Client: My target is a SnoaL-like domain protein from Congregibacter, possibly just one domain of it.

Target sequence: MMRATVFGLCLQLVSVTAFGACPDDSVAARYLRAIETMNWSQMEALLADDASYSDPTMTYFDREPIQLVGSANIVDFWRSGAEESGTNKISYTTTGCFETAGYFLVNLDIDVRVAGTYWNVNKDWISLPGKVVSIVRVTDGRVSEHHDYVEYSAADSTVKQLQKQYGALKK

Starting minibinder, 73 residues: MEKIEKLIEKGLALFVEKDEEDVEEAKDIIVEFIRENFKSKKQAKQFLKFLLGILDPKKQEEIIEAILERLEE

This is the structural model for those sequences.
């Protein structure tokens, strides 16, 4: 008992993860948590003044890719987008994190709760699940770059299903 | 550092790009990134599933197979 059995049981608890979560106290993890909790002041504090944001996958909706420069502009975009859509909850689940050269490549399962009216769904609140690859660059203790690649097809499919199920608000 | 910057700028254009020449260039850039950061085909495949996880599964599988073939040359 005191020799091989105890050590054998401890070794059996070894897990295999190719890409783990980002370190909890990393700037990248704190930045994503600020977004998840809609803590705009903390989000801005973690961004470098001249940070950049991009989302080229917005073209899924036949819109221009998102490209922003400046911490205030980035936060204003996120805050105003949340306000316009009636977003009241953002849930991030990190399914993997890979770090290289100050960049954090993060896989997220997301769920966003928004007002149904924004998406022309006759239901007060709807949940839109999806996947995101987020790339966050940390320079001198602040986020200098944030790139999102979003599975907008999942959100679009969910909205269409909900419109069919609950109907549209407008005639 | 340069490889990750090229990945972001050109490699991940796979998520939106429709031009065949740009898609082929993106695959080559991803190959370069993998060669710098991973030593085994198993790790490369796992990373590709990680990186390309937002793609439709059929398209993801096709792109992964094409990139893995280029890694073999």
């Amino acid at each position: 008992m005191m020799r091989a059995t105890v050590f054998g049981l401890c070794l059996q608890l070894v897990s295999v993860t190719a890409f783990g979560a980002c370190p909890d106290d990393s700037v990248a993890a704190r930045y994503l948590r600020a977004i998840e909790t809609m803590n705009w002041s903390q989000m801005e504090a973690l961004l470098a003044d001249d940070a950049s944001y991009s989302d080229p996958t917005m073209t899924y909706f036949d819109r221009e890719p998102i490209q922003l420069v400046g911490s205030a502009n980035i936060v204003d975009f996120w805050r105003s987008g949340a306000e316009e859509s009636g977003t009241n909850k953002i849930s991030y689940t990190t399914t993997g994190c890979f770090e290289t050269a100050g960049y954090f490549l993060v896989n997220l399962d997301i769920d966003v709760r928004v007002a149904g009216t924004y998406w022309n769904v006759n239901k007060d609140w709807i949940s839109l699940p999806g996947k995101v690859v987020s790339i966050v660059r940390v320079t001198d203790g602040r986020v200098s770059e944030h790139h999102d690649y979003v599975e907008y097809s999942a959100a679009d499919s969910t909205v269409k299903q909900l419109q069919k199920q609950y109907g549209a608000l407008k005639k | 550092m340069e490889k990750i910057e090229k990945l972001i700028e050109k490699g991940l254009a796979l998520f939106v790009e429709k031009d065949e020449e740009d898609v082929e260039e993106a695959k080559d850039i991803i190959v370069e990134f993998i060669r710098e950061n991973f030593k085994s085909k198993k790790q490369a495949k796992q990373f590709l599933k990680f990186l390309l996880g937002i793609l439709d599964p059929k398209k993801q599988e096709e792109i992964i197979e094409a990139i893995l073939e280029r890694l073999e040359e």

Where does the binder sit?

Consultant: It lies across the target's strands, covering F98, Y103, L105, I135 and Y149, and reaches loop residue F19 and the helical pair P56 and T57. All structures and substitution effects here are computed predictions, not measurements.

Client: The first round is I54G, in a binder loop. The isoleucine rests against target K131, V132 and Y149. What happens?

Consultant: It scores below the start, which remains the running best. Glycine only grazes target K131 and E151, so the likely cost is lost side-chain packing, perhaps with a looser loop.

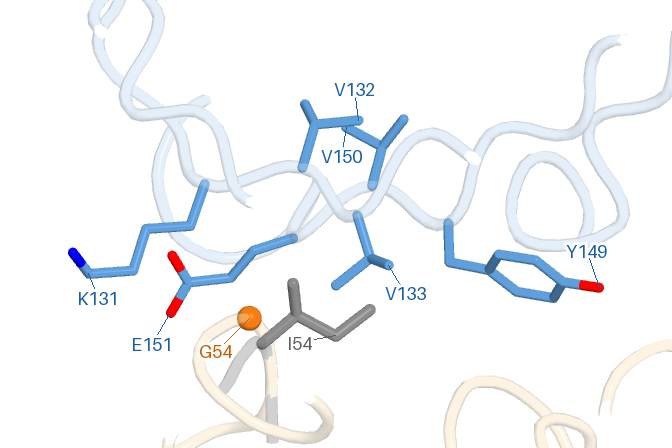
I54G is shown with the old side chain in gray, the new residue in orange and target residues, including K131, V132 and Y149, in blue. These views use one predicted model apiece and draw its polar contacts as dashes; the discussion ignores those that don't recur across predictions.

Client: What about I8A in helix 1, where isoleucine meets target Y103, I135 and H147?

Consultant: Predicted affinity is lower, so I8 stays. Alanine keeps target Y103 and I135 and gains a backbone hydrogen bond to Y149, but loses H147. Contacts shift elsewhere too, including a new salt bridge from binder E5 to target R137. A methyl group is probably too small for this spot.

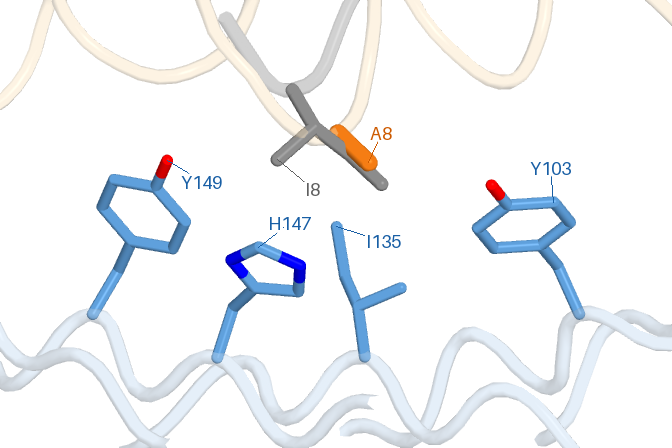
I8A is shown with target Y103, I135, H147 and Y149.

Client: And Q46V in helix 3? The glutamine leans on target F19.

Consultant: It scores about level with the start and is not kept. Valine also touches target F19, suggesting that this contact does not need the amide.

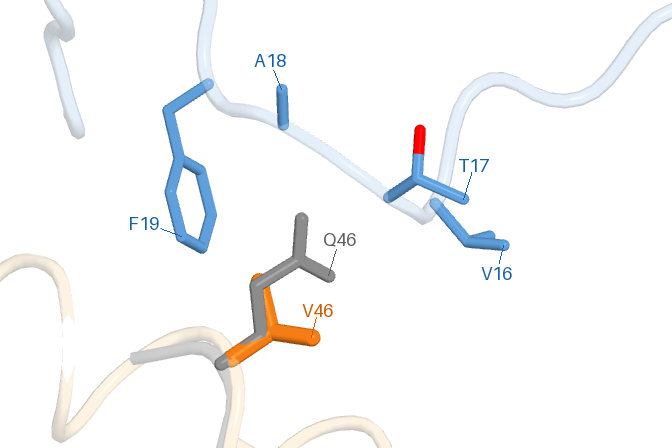
Q46V appears beside target T17, A18 and F19.

Client: F50M changes a helix 3 ring that contacts target F19, G96, C97, F98, L105 and N107, with a backbone hydrogen bond to N107.

Consultant: Predicted affinity is essentially unchanged, and F50 stays. Methionine retains all of that except target F19, while binder I54 picks up target E151. A long, flexible hydrophobic chain can apparently stand in for the ring.

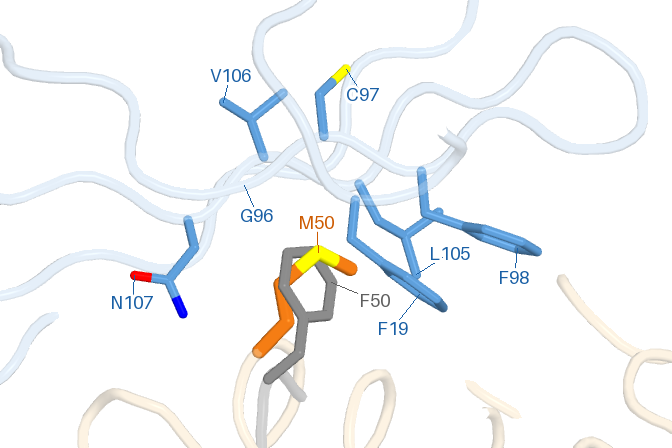
F50M is shown with target F19, F98, L105 and N107.

Client: Next is L12V+V16H+F38V+Q46F. Beforehand, L12 touches target Y149, loop residue V16 meets target P56 and T57, loop residue F38 meets target F19 and F98, and Q46 touches target F19.

Consultant: The set scores far below the start and is dropped. The binder shifts position: V12 now meets target P56 and T57, H16 meets target T57 and Y60, and F46 meets target F19 and F98. V38 has no lasting contact, and binder I4 and I8 lose some original partners. Displacing helix 1 may be the cost, but no single substitution can be blamed.

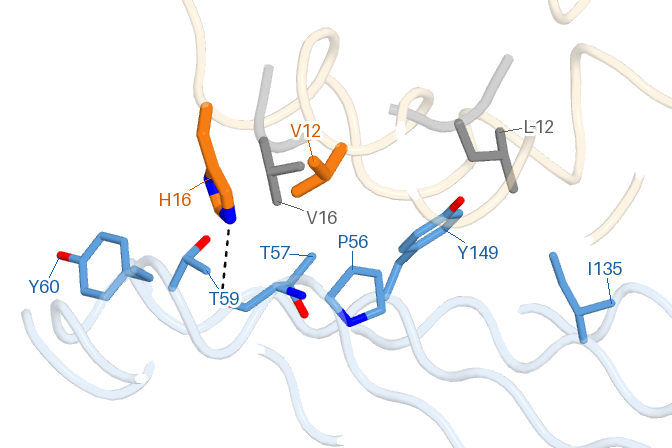
V16H+L12V is shown with target P56, T57, Y60 and Y149.

Client: How about M1F+L12A+F33I+G53S? M1 has no stable contact, L12 touches target Y149, F33 in helix 2 covers target F98 and T100, and loop residue G53 grazes target K131.

Consultant: Together they are expected to hurt badly, so none carries forward. F1 reaches target A101, A12 touches target P56 instead of Y149, I33 loses steady contact, and S53 brushes target N107, K131 and V133. Lost hydrophobic packing is a plausible cause, though the effects are not separated.

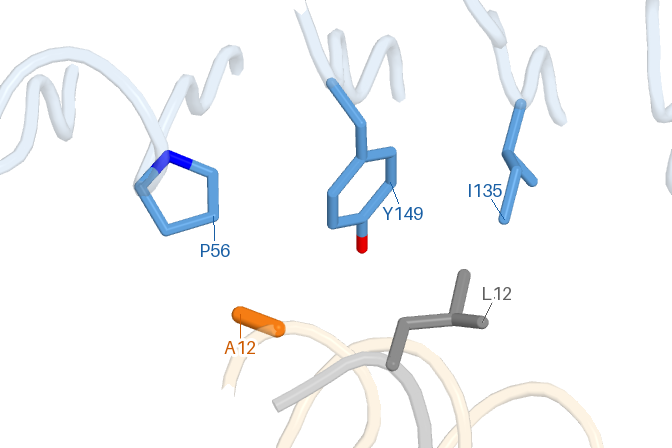
L12A appears with target P56, I135 and Y149.

Client: What does G53S do alone, given that glycine's faint contact with target K131?

Consultant: It scores above the start and becomes the running best. Serine forms a hydrogen bond to target N107, and binder I54 gains target E151, although Q46 loosens from target F19. The small hydroxyl probably anchors the loop to the asparagine's amide. This also suggests that the previous round's loss involved its other substitutions.

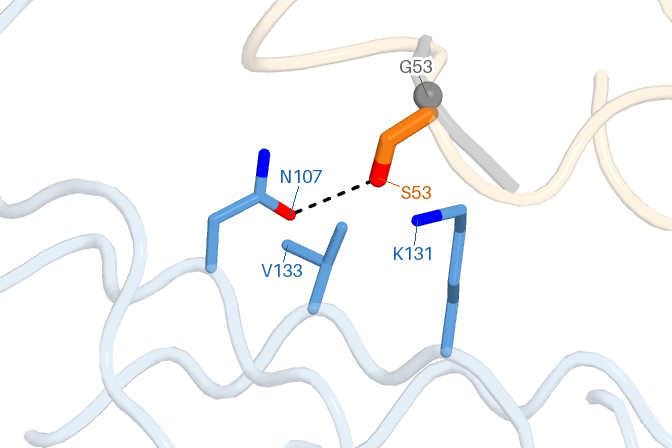
G53S is shown with target N107, K131 and V133.

Client: On that design comes F38M+S53P+I54Y+Q60E. F38 touches target F19 and F98, S53 bonds to target N107, and I54 meets target K131, V132, Y149 and E151. Q60 in helix 4 has no regular partner.

Consultant: Predicted affinity is much lower, and the set is discarded. M38 keeps only target F98, P53 loses the hydrogen bond, and E60 stays unengaged. Y54 hydrogen-bonds to target T95 and D109 and lies against N107, K131 and V133, leaving Y149. The new bonds seemingly cannot offset the combined losses.

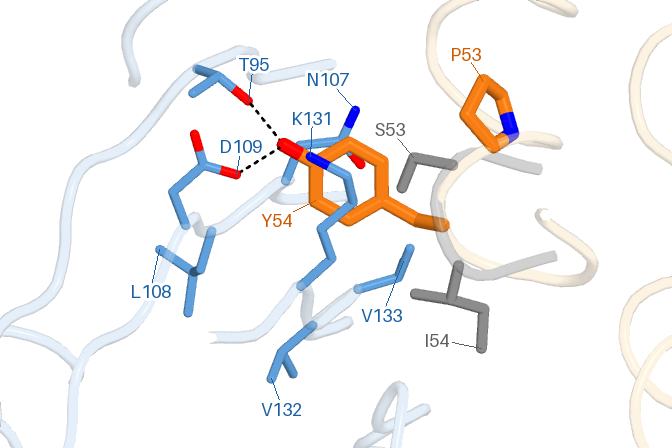
I54Y+S53P is shown with target T95, N107, D109 and K131.

Client: What if L12D replaces the helix 1 leucine against target Y149?

Consultant: That is expected to hurt, so it is not adopted. Aspartate touches target P56 instead, and the bond from binder S53 to target N107 disappears. In this setting, it probably gives up packing on the tyrosine without adequate compensation.

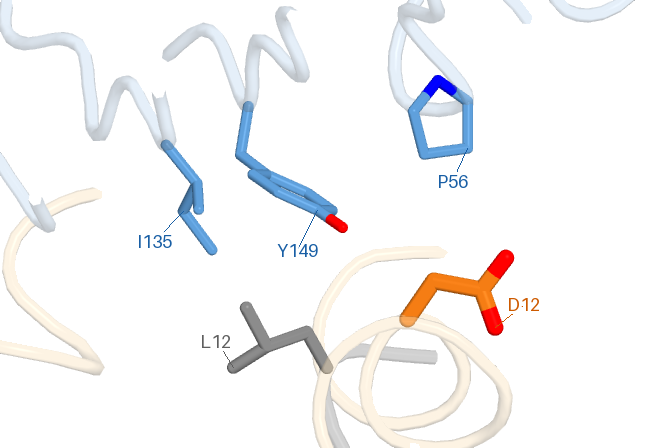
L12D appears with target P56, I135 and Y149.

Client: Then F15Y+I34V+S53G+I54H? F15 in helix 1 touches target Y149, I34 in helix 2 has no stable contact, S53 bonds to target N107, and I54 meets target K131, V132, Y149 and E151.

Consultant: This scores far below the running best and is set aside. Y15 keeps target Y149, while V34 and G53 make no lasting contact. H54 touches target K131, V132 and V133 and bonds to the V132 backbone, but leaves Y149. The altered loop is a likely contributor, though it is not isolated here.

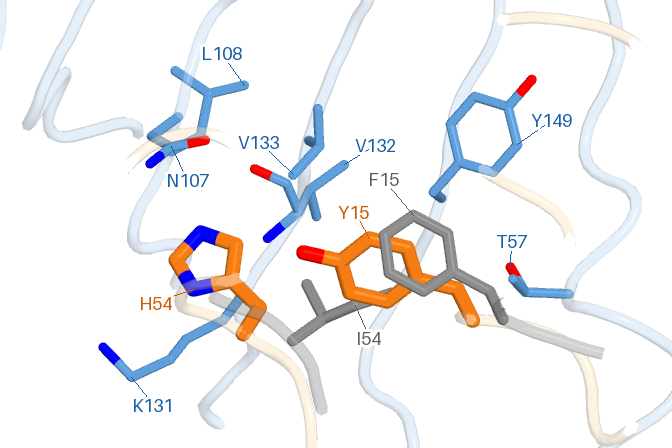
I54H+F15Y is shown with target K131, V132, V133 and Y149.

Client: V23I changes a helix 2 residue with no consistent target contact. How does it fare?

Consultant: It is expected to make little difference, and V23 stays. Isoleucine does not engage the target either, which probably explains the result.

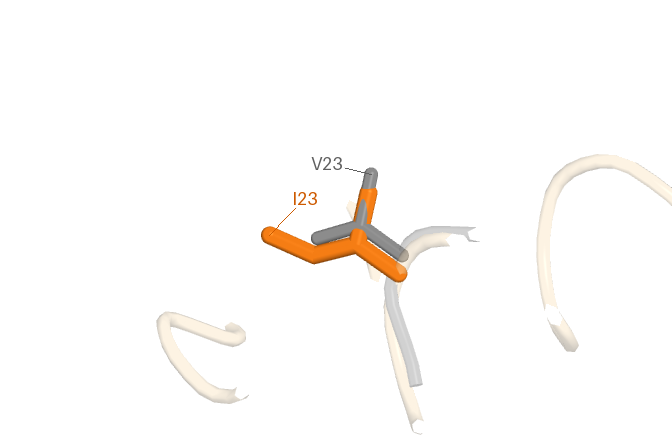
V23I is shown with no target residue near enough to draw.

Client: Consider F47W+L51Y+S53T+I54K. In helix 3, F47 contacts target F19, F98 and L105, and L51 brushes target L105 and V133. S53 and I54 have the same partners as before.

Consultant: Predicted affinity is far lower, and the running best stands. The binder cannot be placed reliably, so contacts cannot explain the result. Crowding by the larger side chains is only a guess.

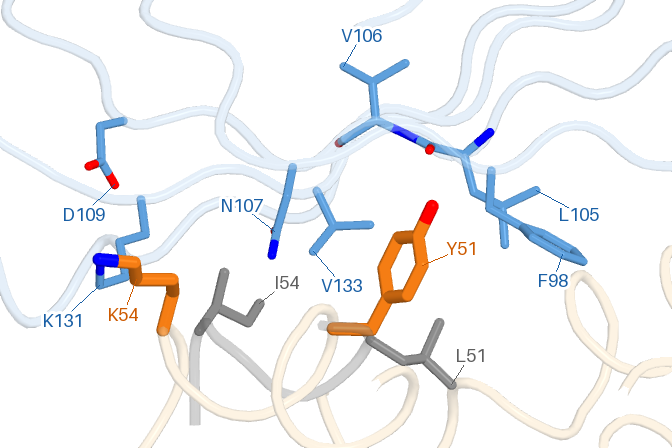
I54K+L51Y is laid onto the earlier design's pose, with target L105, N107, K131 and V133.

Client: What about I8V+G11V+L12D+Q46E? I8 meets target Y103, I135 and H147, G11 in helix 1 has no stable contact, L12 touches target Y149, and Q46 grazes target F19.

Consultant: This scores above the running best and replaces it. V8 keeps the same partners, V11 adds packing on target Y149, and D12 touches target P56 and Y149, hydrogen-bonding to the tyrosine. E46 still only skims target F19. Binder E5 gains a salt bridge to target R137, and I54 reaches target V150. Since L12D alone scores lower, context matters: V11 may supply the hydrophobic contact and leave aspartate a polar role, though no substitution can be credited alone.

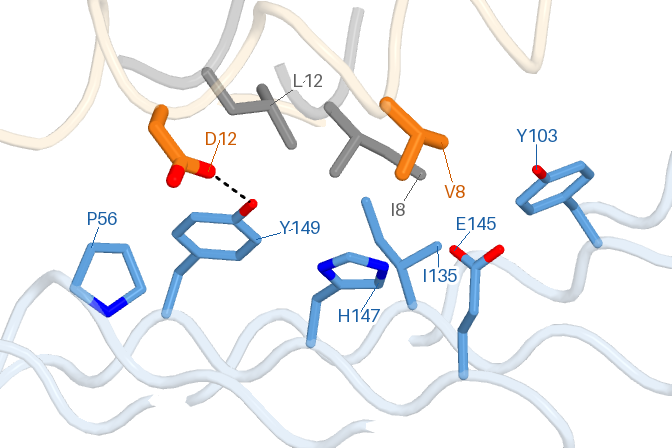
I8V+L12D is shown with target P56, Y103, I135, H147 and Y149.

Client: On that design, what does L51Y do alone? The leucine lightly contacts target L105 and V133.

Consultant: It is expected to hurt greatly, so L51 stays. Tyrosine presses against target L105 and I135, while binder I54 loses target V150. Those contacts hardly explain so large a drop, but the bulky, polar-tipped ring may fit poorly among hydrophobic neighbours.

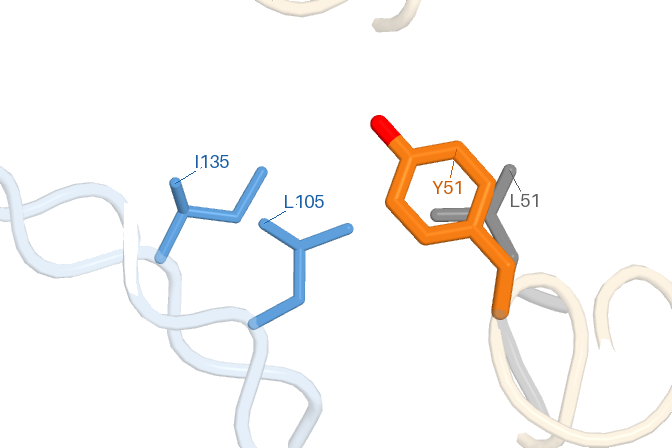
L51Y appears with target L105 and I135.

Client: And I4N in helix 1, where isoleucine sits against target T100, Y103 and L105?

Consultant: It scores far below the running best and is rejected. Asparagine retains only target Y103, probably because a polar amide suits this largely hydrophobic patch poorly.

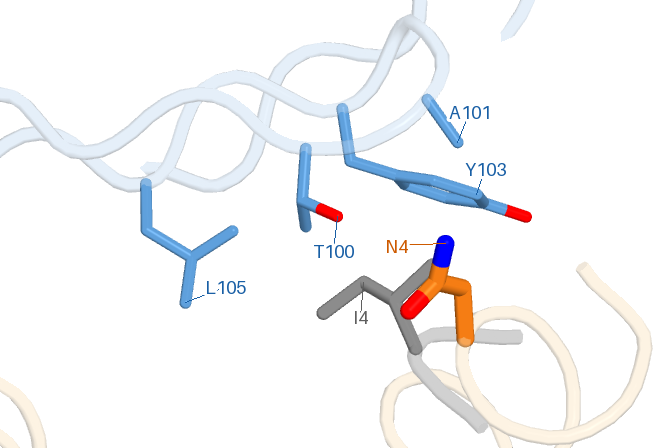
I4N is shown with target T100, A101, Y103 and L105.

Client: Which design is best overall?

Consultant: The one carrying I8V+G11V+L12D+Q46E+G53S. It scores above the start, and its interface is predicted with confidence.

Final sequence: MEKIEKLVEKVDALFVEKDEEDVEEAKDIIVEFIRENFKSKKQAKEFLKFLLSILDPKKQEEIIEAILERLEE

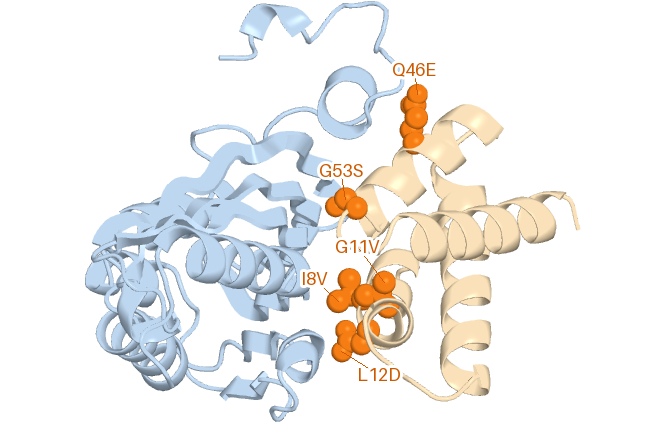
The final complex shows the target in pale blue and the binder in pale orange, with side chains that differ from the start as orange spheres.

Client: So what does this target want from a binder?

Consultant: The predictions favor hydrophobic coverage of its strands. On the binder, that means isoleucine at 4, isoleucine or valine at 8, and isoleucine at 54. Binder F33, F38, F47 and F50 gather around target F98, although only 50 is varied alone, and it tolerates methionine. Binder V11 and F15 cover target Y149.

They also favor well-placed polar links: S53 to target N107 and, in the final combination, D12 to target Y149 and E5 to target R137. Binder positions 23 and 46 appear tolerant. The predictions argue against asparagine at 4, alanine at 8, tyrosine at 51, glycine at 54, and aspartate at 12 without its accompanying substitutions.